Editing a minibinder against an archaeal VapC toxin

The target is a VapC family toxin from a type II toxin-antitoxin system of a Candidatus Diapherotrites archaeon. The site is mostly helical, with a hydrophobic middle bordered by charged side chains.

Target sequence: MGEKLDYVIDTSAWVEYLLGTSRGGKVKHLLETPGNRFFTMDCCVAEVYAWAKRQGADFGELLRAIKSDSSIIQADLNDWIEAADLRDELRKGGGKTSLMDAVQVIMTRRLGARNLSADYDFKQVKKAKLI

Starting binder, 92 residues: GLSLEEYKKLIDKDAEEIIKELESLLESPSPKFKSDGYVLIVRFGIMLNYYYKKAKKDLGEEVAKELKKELKEKYKKRLKDVMERVLRRKPR

This is the structural model for those sequences.
Amino acid sequence: MGEKLDYVIDTSAWVEYLLGTSRGGKVKHLLETPGNRFFTMDCCVAEVYAWAKRQGADFGELLRAIKSDSSIIQADLNDWIEAADLRDELRKGGGKTSLMDAVQVIMTRRLGARNLSADYDFKQVKKAKLI
Amino acid sequence: GLSLEEYKKLIDKDAEEIIKELESLLESPSPKFKSDGYVLIVRFGIMLNYYYKKAKKDLGEEVAKELKKELKEKYKKRLKDVMERVLRRKPR
Repeated sequence: MGEKLDYVIDTSAWVEYLLGTSRGGKVKHLLETPGNRFFTMDCCVAEVYAWAKRQGADFGELLRAIKSDSSIIQADLNDWIEAADLRDELRKGGGKTSLMDAVQVIMTRRLGARNLSADYDFKQVKKAKLI
Repeated sequence: GLSLEEYKKLIDKDAEEIIKELESLLESPSPKFKSDGYVLIVRFGIMLNYYYKKAKKDLGEEVAKELKKELKEKYKKRLKDVMERVLRRKPR
């Protein structure tokens, strides 16, 4: 129970993995480690799709990879409202947190998980795993 | 900027690296070898489009379109054949 780790993979981590950077290699390593569970928010899937489309990537292959490696999850309306409050609080500290970043934090808290991210703004959030 | 032949050389280098990595999945101990295969196919598309955008700036849109079409077709069968073998591979 406490030896298993749950991760919510954000857009930045997916991008690094898809590009095959050294940070992407860390995502791959975690995906290959037995016992871990991985989740991707539907809004992050949409962001990765938009990014990949601009890069000329095939969405069918992309979606197969994301679904193979993680479970797709959604925030409800209350989660989004909580995220709006969190975004405002994080911005008081001088960060540039987006609403999308904030909802990912809310979802990781609800799941008792960690954010798996290459985004430096998550450095200030508890339980974030920076790659 | 780079010439057409220089772009072809860069694409060939990157394509061969991706295909080598895709071929390595046939012997990979990873339980995620099929997912890794899908990622590599996506990466090939991303790489090709990256060079298309640069070639468009250097050489114009029509030359860049032909470059992309030619190099996509050049590697299409190899990518397809290797990926089919990866998908048919039994997990360890």

The binder lays its second helix across target Y17, L18, L19, W51 and L62. One end lies near target K28, E32 and D69, and the other reaches target R54 and Q55. Nothing here is measured in a laboratory: the structures are predicted, and a computed interface score decides each outcome. Every step edits the best design so far, called the reference.

Step 1. The edits are K32R + D36R. Binder K32, in the loop before the second helix, only grazes target L31, E32 and D69. Binder D36, on the helix, forms a salt bridge with target K28 but lies near the like charge of target E32. The variant is far superior by the score and becomes the reference. Binder R32 hydrogen-bonds to the backbone of target L31 and N36 and rests on target L31, F38 and D69. Binder R36 hydrogen-bonds to target Y17, though it now shares a charge with nearby target K28. Arginine's broad, hydrogen-bonding tip probably anchors the loop, and removing an acid beside target E32 may also help.

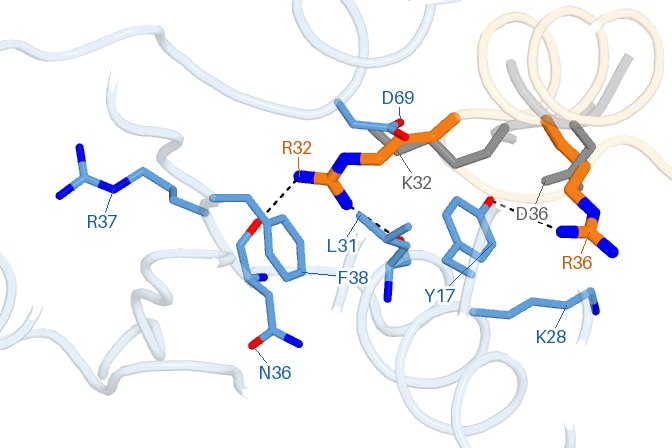
K32R + D36R, with old side chains in gray, new ones in orange, and target residues including Y17, K28, L31, F38 and D69 in blue. Dashes in these pictures mark polar contacts in a single prediction; the text counts only contacts that most of the models share.

Step 2. Next come S35Y + V39I, both on the second helix. Binder S35 hydrogen-bonds to target D69 and the backbone of target A65, while binder V39 lies against target Y17 and L18. By the score, the result is inferior. Binder I39 adds contact with target A65, but binder Y35 trades both hydrogen bonds for packing on target S68. The neighboring binder loop also loses contacts, suggesting that the added bulk displaces it.

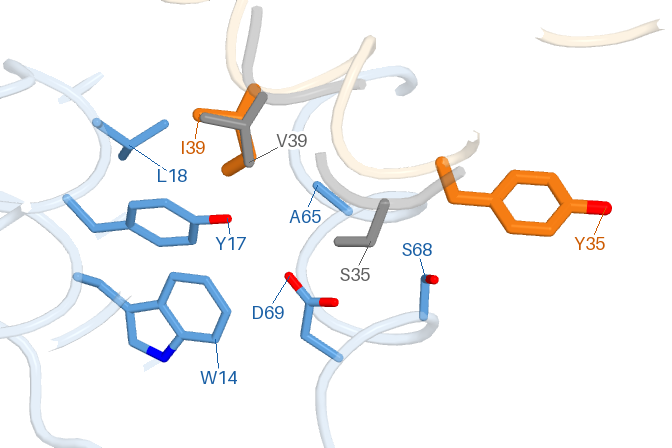
S35Y + V39I near target Y17, L18, A65, S68 and D69.

Step 3. R36T + V42Y changes the binder arginine bonded to target Y17 and the mid-helix valine that meets target E61 and L62. This design is far inferior by the score. Binder T36 hardly reaches the target. Binder Y42 extends to target W51, A52 and A57, while binder I46 loses its contact with W51. The ring may crowd the hydrophobic middle, although the loss at position 36 could contribute.

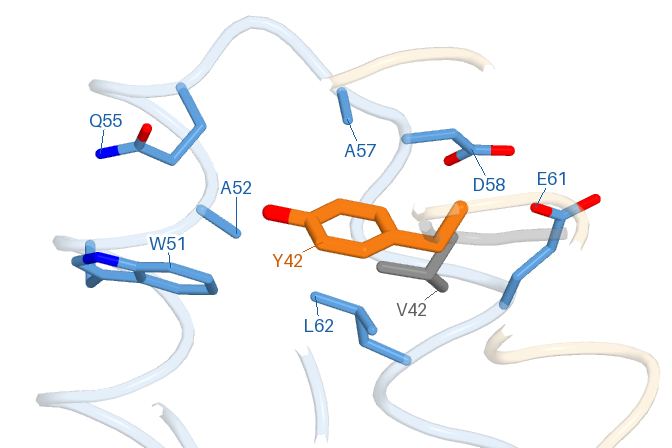
V42Y among target W51, A52, A57, E61 and L62.

Step 4. In V42A + I46V, two hydrophobic binder residues shrink: V42, against target E61 and L62, and I46, against target W51, Q55 and A57. The score is essentially unchanged, so the reference stays. Binder A42 still touches target L62, and binder V46 keeps all the isoleucine's partners. Smaller side chains evidently cover this patch well enough.

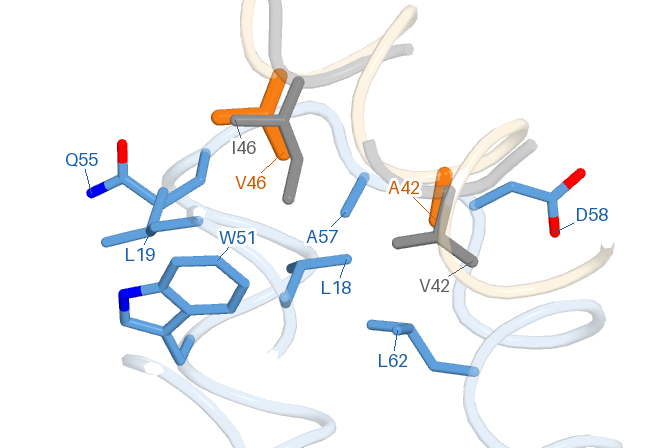
V42A + I46V beside target W51, Q55, A57 and L62.

Step 5. R32Y + I46Y replaces the binder's loop arginine, bonded to the backbone of target L31 and N36, and its isoleucine against target W51, Q55 and A57. The score rates the pair far inferior. Binder Y32 packs on target L31 and D69 without the backbone bonds. Binder Y46 reaches target L19 but leaves target A57, and binder S35 and R36 each lose a hydrogen bond. Either ring could be disturbing the fit.

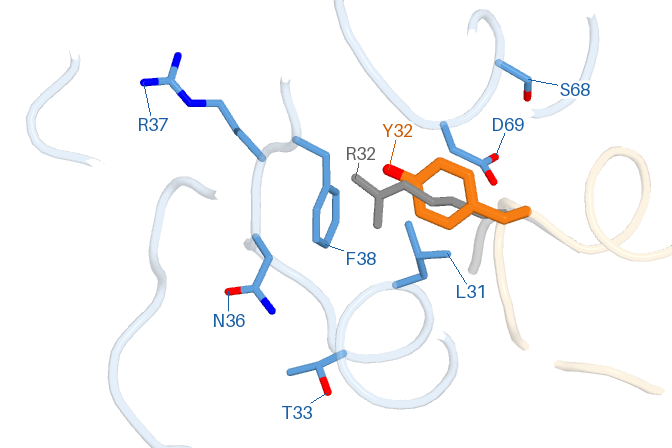
R32Y near target L31, N36, F38 and D69.

Step 6. P31A + R32W alters adjacent positions in the binder loop, where P31 rests on target E32 and R32 lies against target L31, F38 and D69. The variant is inferior by the score. Binder A31 makes no lasting contact. Binder W32 keeps the backbone bond to target L31 but loses target N36 and F38. Tryptophan has only one side-chain hydrogen-bond donor and no charge, so it may be a poor substitute for arginine here.

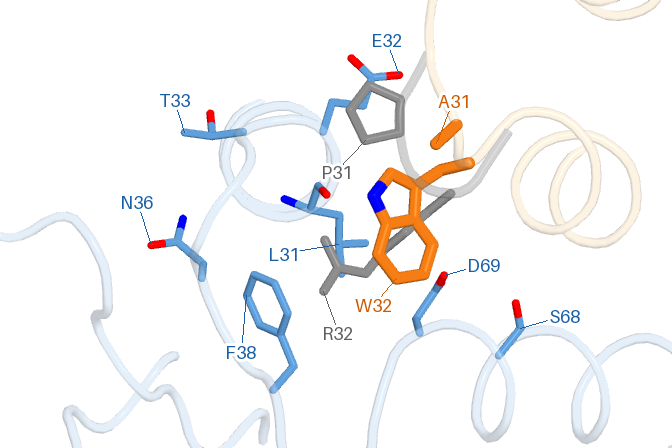
P31A + R32W near target L31, E32, N36, F38 and D69.

Step 7. The edits I41H + M47I both fall on the second helix. Binder I41 packs against target E61, and binder M47 has no steady contact with the target. Superior by the score, this design becomes the reference. Binder H41 keeps the packing and adds a hydrogen bond to target E61, plausibly because a polar ring suits a carboxylate better than a hydrocarbon does. Binder R32 also gains a salt bridge with target D69. Binder I47 stays out of contact, but an indirect contribution cannot be excluded.

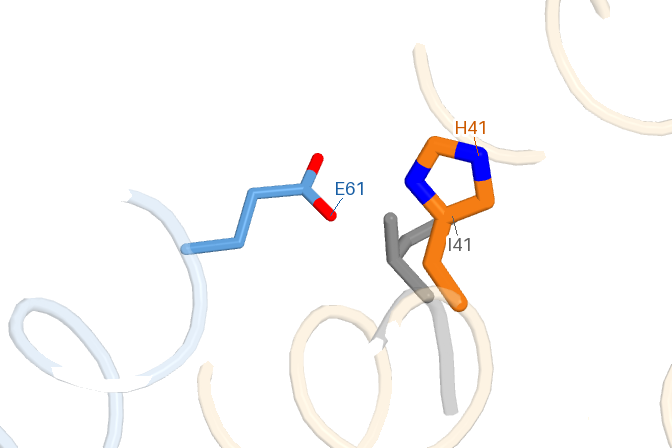
I41H beside target E61.

Step 8. R32F + R36N replaces two binder arginines, the first paired with target D69 and the second bonded to target Y17. The outcome is inferior by the score. Binder N36 hydrogen-bonds to target Y17 and E32, whereas binder F32 merely packs on target L31 and E32. Phenylalanine can supply neither the salt bridge nor a side-chain hydrogen bond, making it the likelier cause.

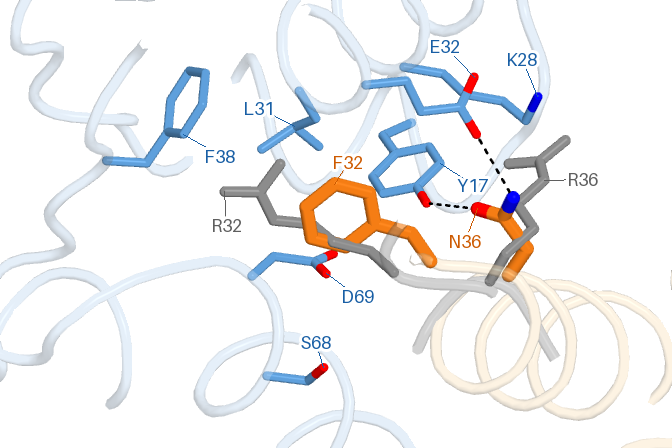
R32F + R36N near target Y17, K28, L31, E32 and D69.

Step 9. With R32K + S35Y, both binder residues that bond to target D69 change. The score places this variant far inferior to the reference. Binder K32 only brushes target L31 and D69, and binder Y35 again lies on target S68 without hydrogen bonds. Lysine makes as little contact as it does in the starting design, which suggests that position 32 needs arginine's shape as well as its charge.

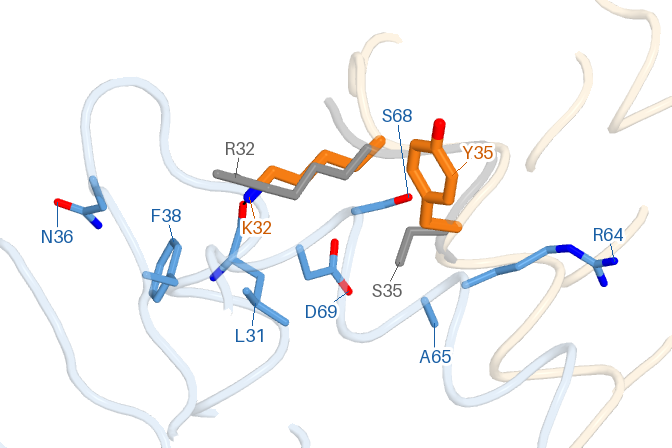
R32K + S35Y near target L31, F38, A65, S68 and D69.

Step 10. Y38K + R43I edits two helix positions. Binder Y38 packs on target E61 and R64, while binder R43 hydrogen-bonds to the backbone of target Y17 and L18 and lies on target L19. The design is far inferior by the score. The prediction settles on no reliable binding arrangement, so contacts cannot explain the result. On chemical grounds, isoleucine cannot replace the arginine's hydrogen bonds.

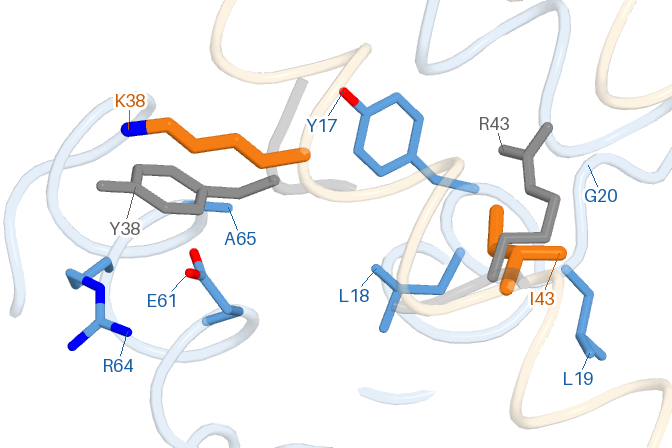
Y38K + R43I with target Y17, L18, L19, E61 and R64.

Step 11. In P31K + R36M, binder P31 only skims target E32, and binder R36 contacts target Y17 and K28. By the score, variant and reference are about level, and the reference is kept. Binder K31 finds no steady partner, and binder M36 packs on target E32. The hydrogen bond to target Y17 therefore appears dispensable, hinting that the gain in step 1 owes more to binder R32 or to removing the aspartate.

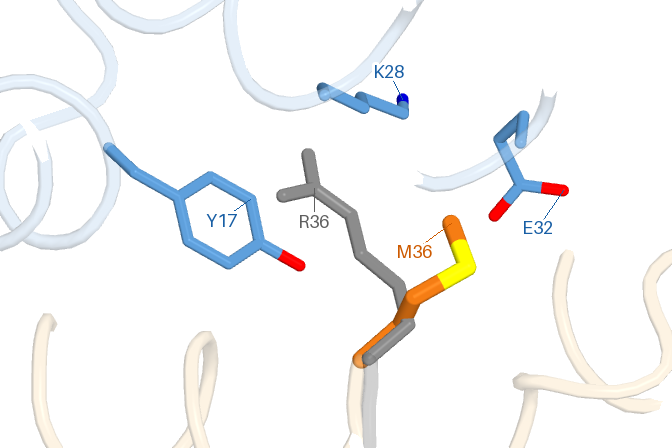
R36M near target Y17, K28 and E32.

Step 12. Y38R + R43N changes the binder tyrosine on target E61 and R64 and the binder arginine bonded to the backbone of target Y17 and L18. It proves inferior by the score. Binder R38 forms a salt bridge with target E61 but approaches the positive target R64. The shorter binder N43 keeps only the bond to target L18. Both the repulsion and the reduced reach may cost something.

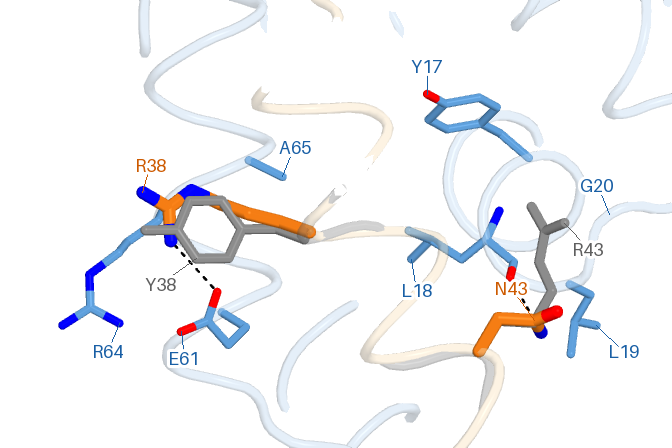
Y38R + R43N near target Y17, L18, L19, E61 and R64.

Step 13. S35P + V42Y replaces the binder serine bonded to target A65 and D69 and the binder valine against target E61 and L62. The pair is far inferior by the score. The model cannot place the binder with confidence, leaving no contacts to interpret. Proline lacks serine's hydroxyl and can distort a helix, and tyrosine may crowd the interface as suspected in step 3.

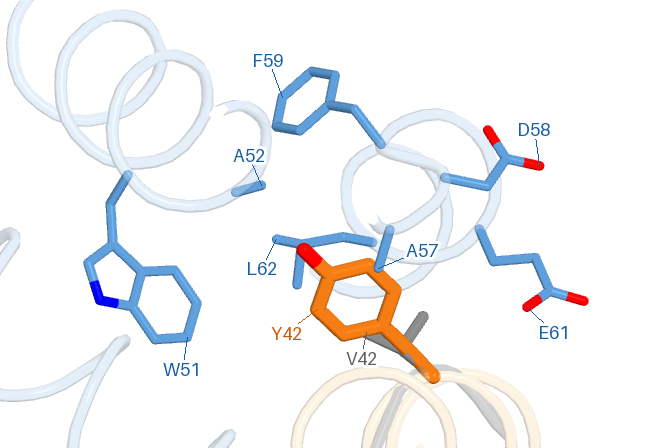
V42Y with target W51, A52, A57, E61 and L62.

Step 14. S35Q + R43M edits two binder residues that bond to the target backbone, S35 at target A65 and R43 at target Y17 and L18. By the score, the result is far inferior. Binder Q35 packs on target S68 and D69, and binder M43 on target L18, but neither forms a hydrogen bond. Glutamine is probably too long for serine's place, while methionine offers length without a donor.

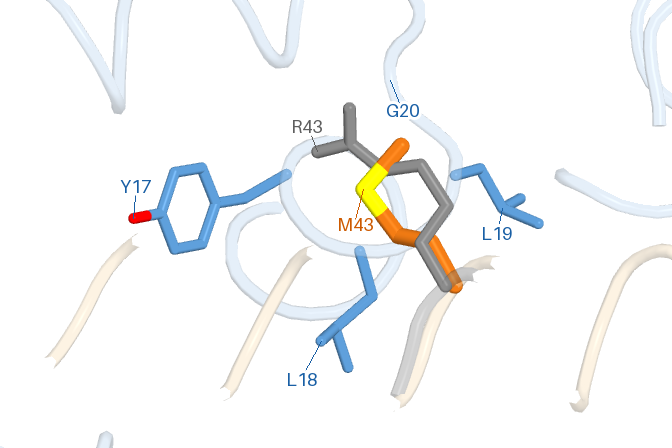
R43M beside target Y17, L18, L19 and G20.

Step 15. S35T + R43Y again changes the binder serine at target A65 and D69 and the binder arginine at target Y17, L18 and L19. The score finds this variant far inferior. Binder T35 hydrogen-bonds to target S68 and D69, though no longer to the A65 backbone. Binder Y43 leaves the arginine's partners for target A128 and L130, outside the site. Since threonine preserves much of serine's role, position 43 is the likelier source of the loss.

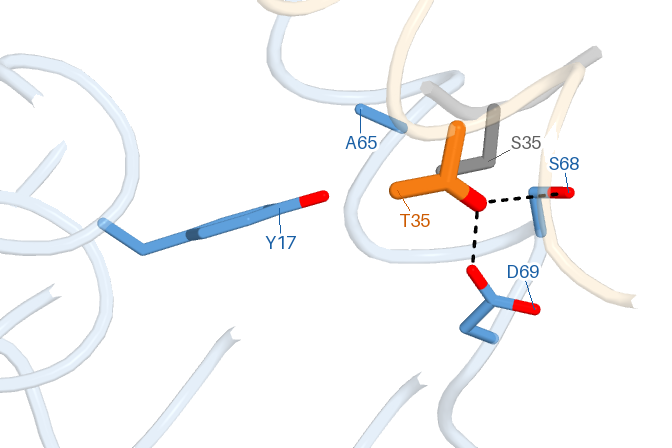
S35T near target A65, S68 and D69.

Step 16. In E21R + Y38D, binder E21 on the first helix barely reaches target K28, and binder Y38 packs on target E61 and R64. The score is roughly the same, and the reference stands. Binder R21 has no steady contact. Binder D38 forms a salt bridge with target R64 but sits near the negative target E61, so attraction and repulsion may offset each other. This tolerance of change at position 38 points toward position 43 in steps 10 and 12.

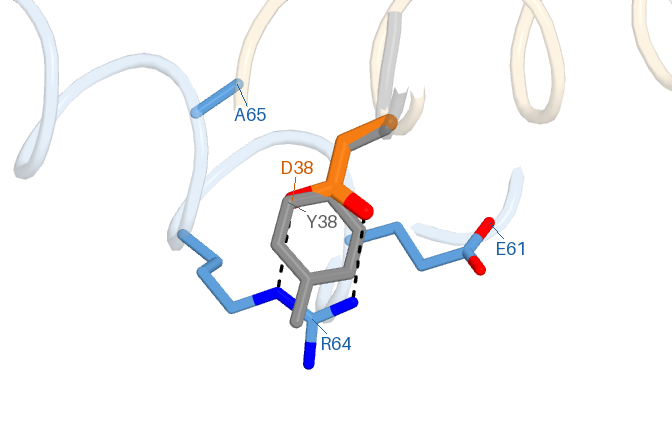
Y38D beside target E61, R64 and A65.

The best design overall is that of step 7, carrying K32R + D36R + I41H + M47I. It is far superior to the start by the score, and its interface is predicted with confidence.

Final binder: GLSLEEYKKLIDKDAEEIIKELESLLESPSPRFKSRGYVLHVRFGIILNYYYKKAKKDLGEEVAKELKKELKEKYKKRLKDVMERVLRRKPR

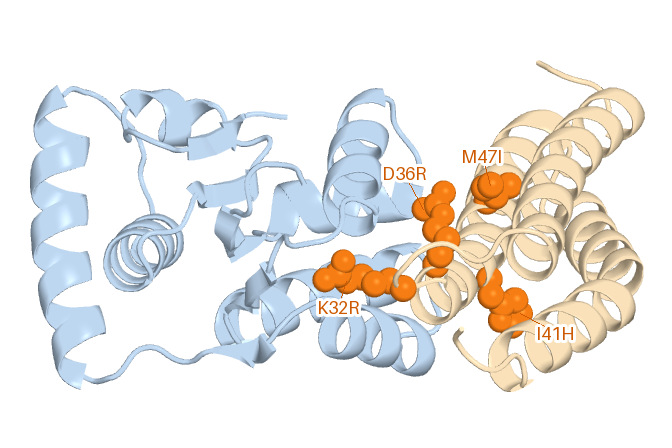
The final complex, with the target in pale blue, the binder in pale orange and the side chains that differ from the start as orange spheres.

The predictions favor a helix with modest hydrophobic side chains at binder positions 39, 42 and 46, covering target Y17, L18, L62 and W51, with polar anchors around them. They favor arginine at binder 32 for target D69 and the L31 backbone, small serine at binder 35 for target A65 and D69, and arginine at binder 43 for the backbone of target Y17 and L18. Histidine at binder 41 appears to suit target E61. Binder N49 and K53 also bond to the backbone of target Q55 and R54, but are untested. Binder positions 21, 31, 36 and 38 seem more permissive.

The predictions disfavor aromatic rings at binder 32, 35, 42 and 46, proline or long side chains at 35, and any tested replacement of binder R32 or R43. An acid at binder 36 may also be worth avoiding. Because every edit comes in a pair, these preferences for single positions remain inferences.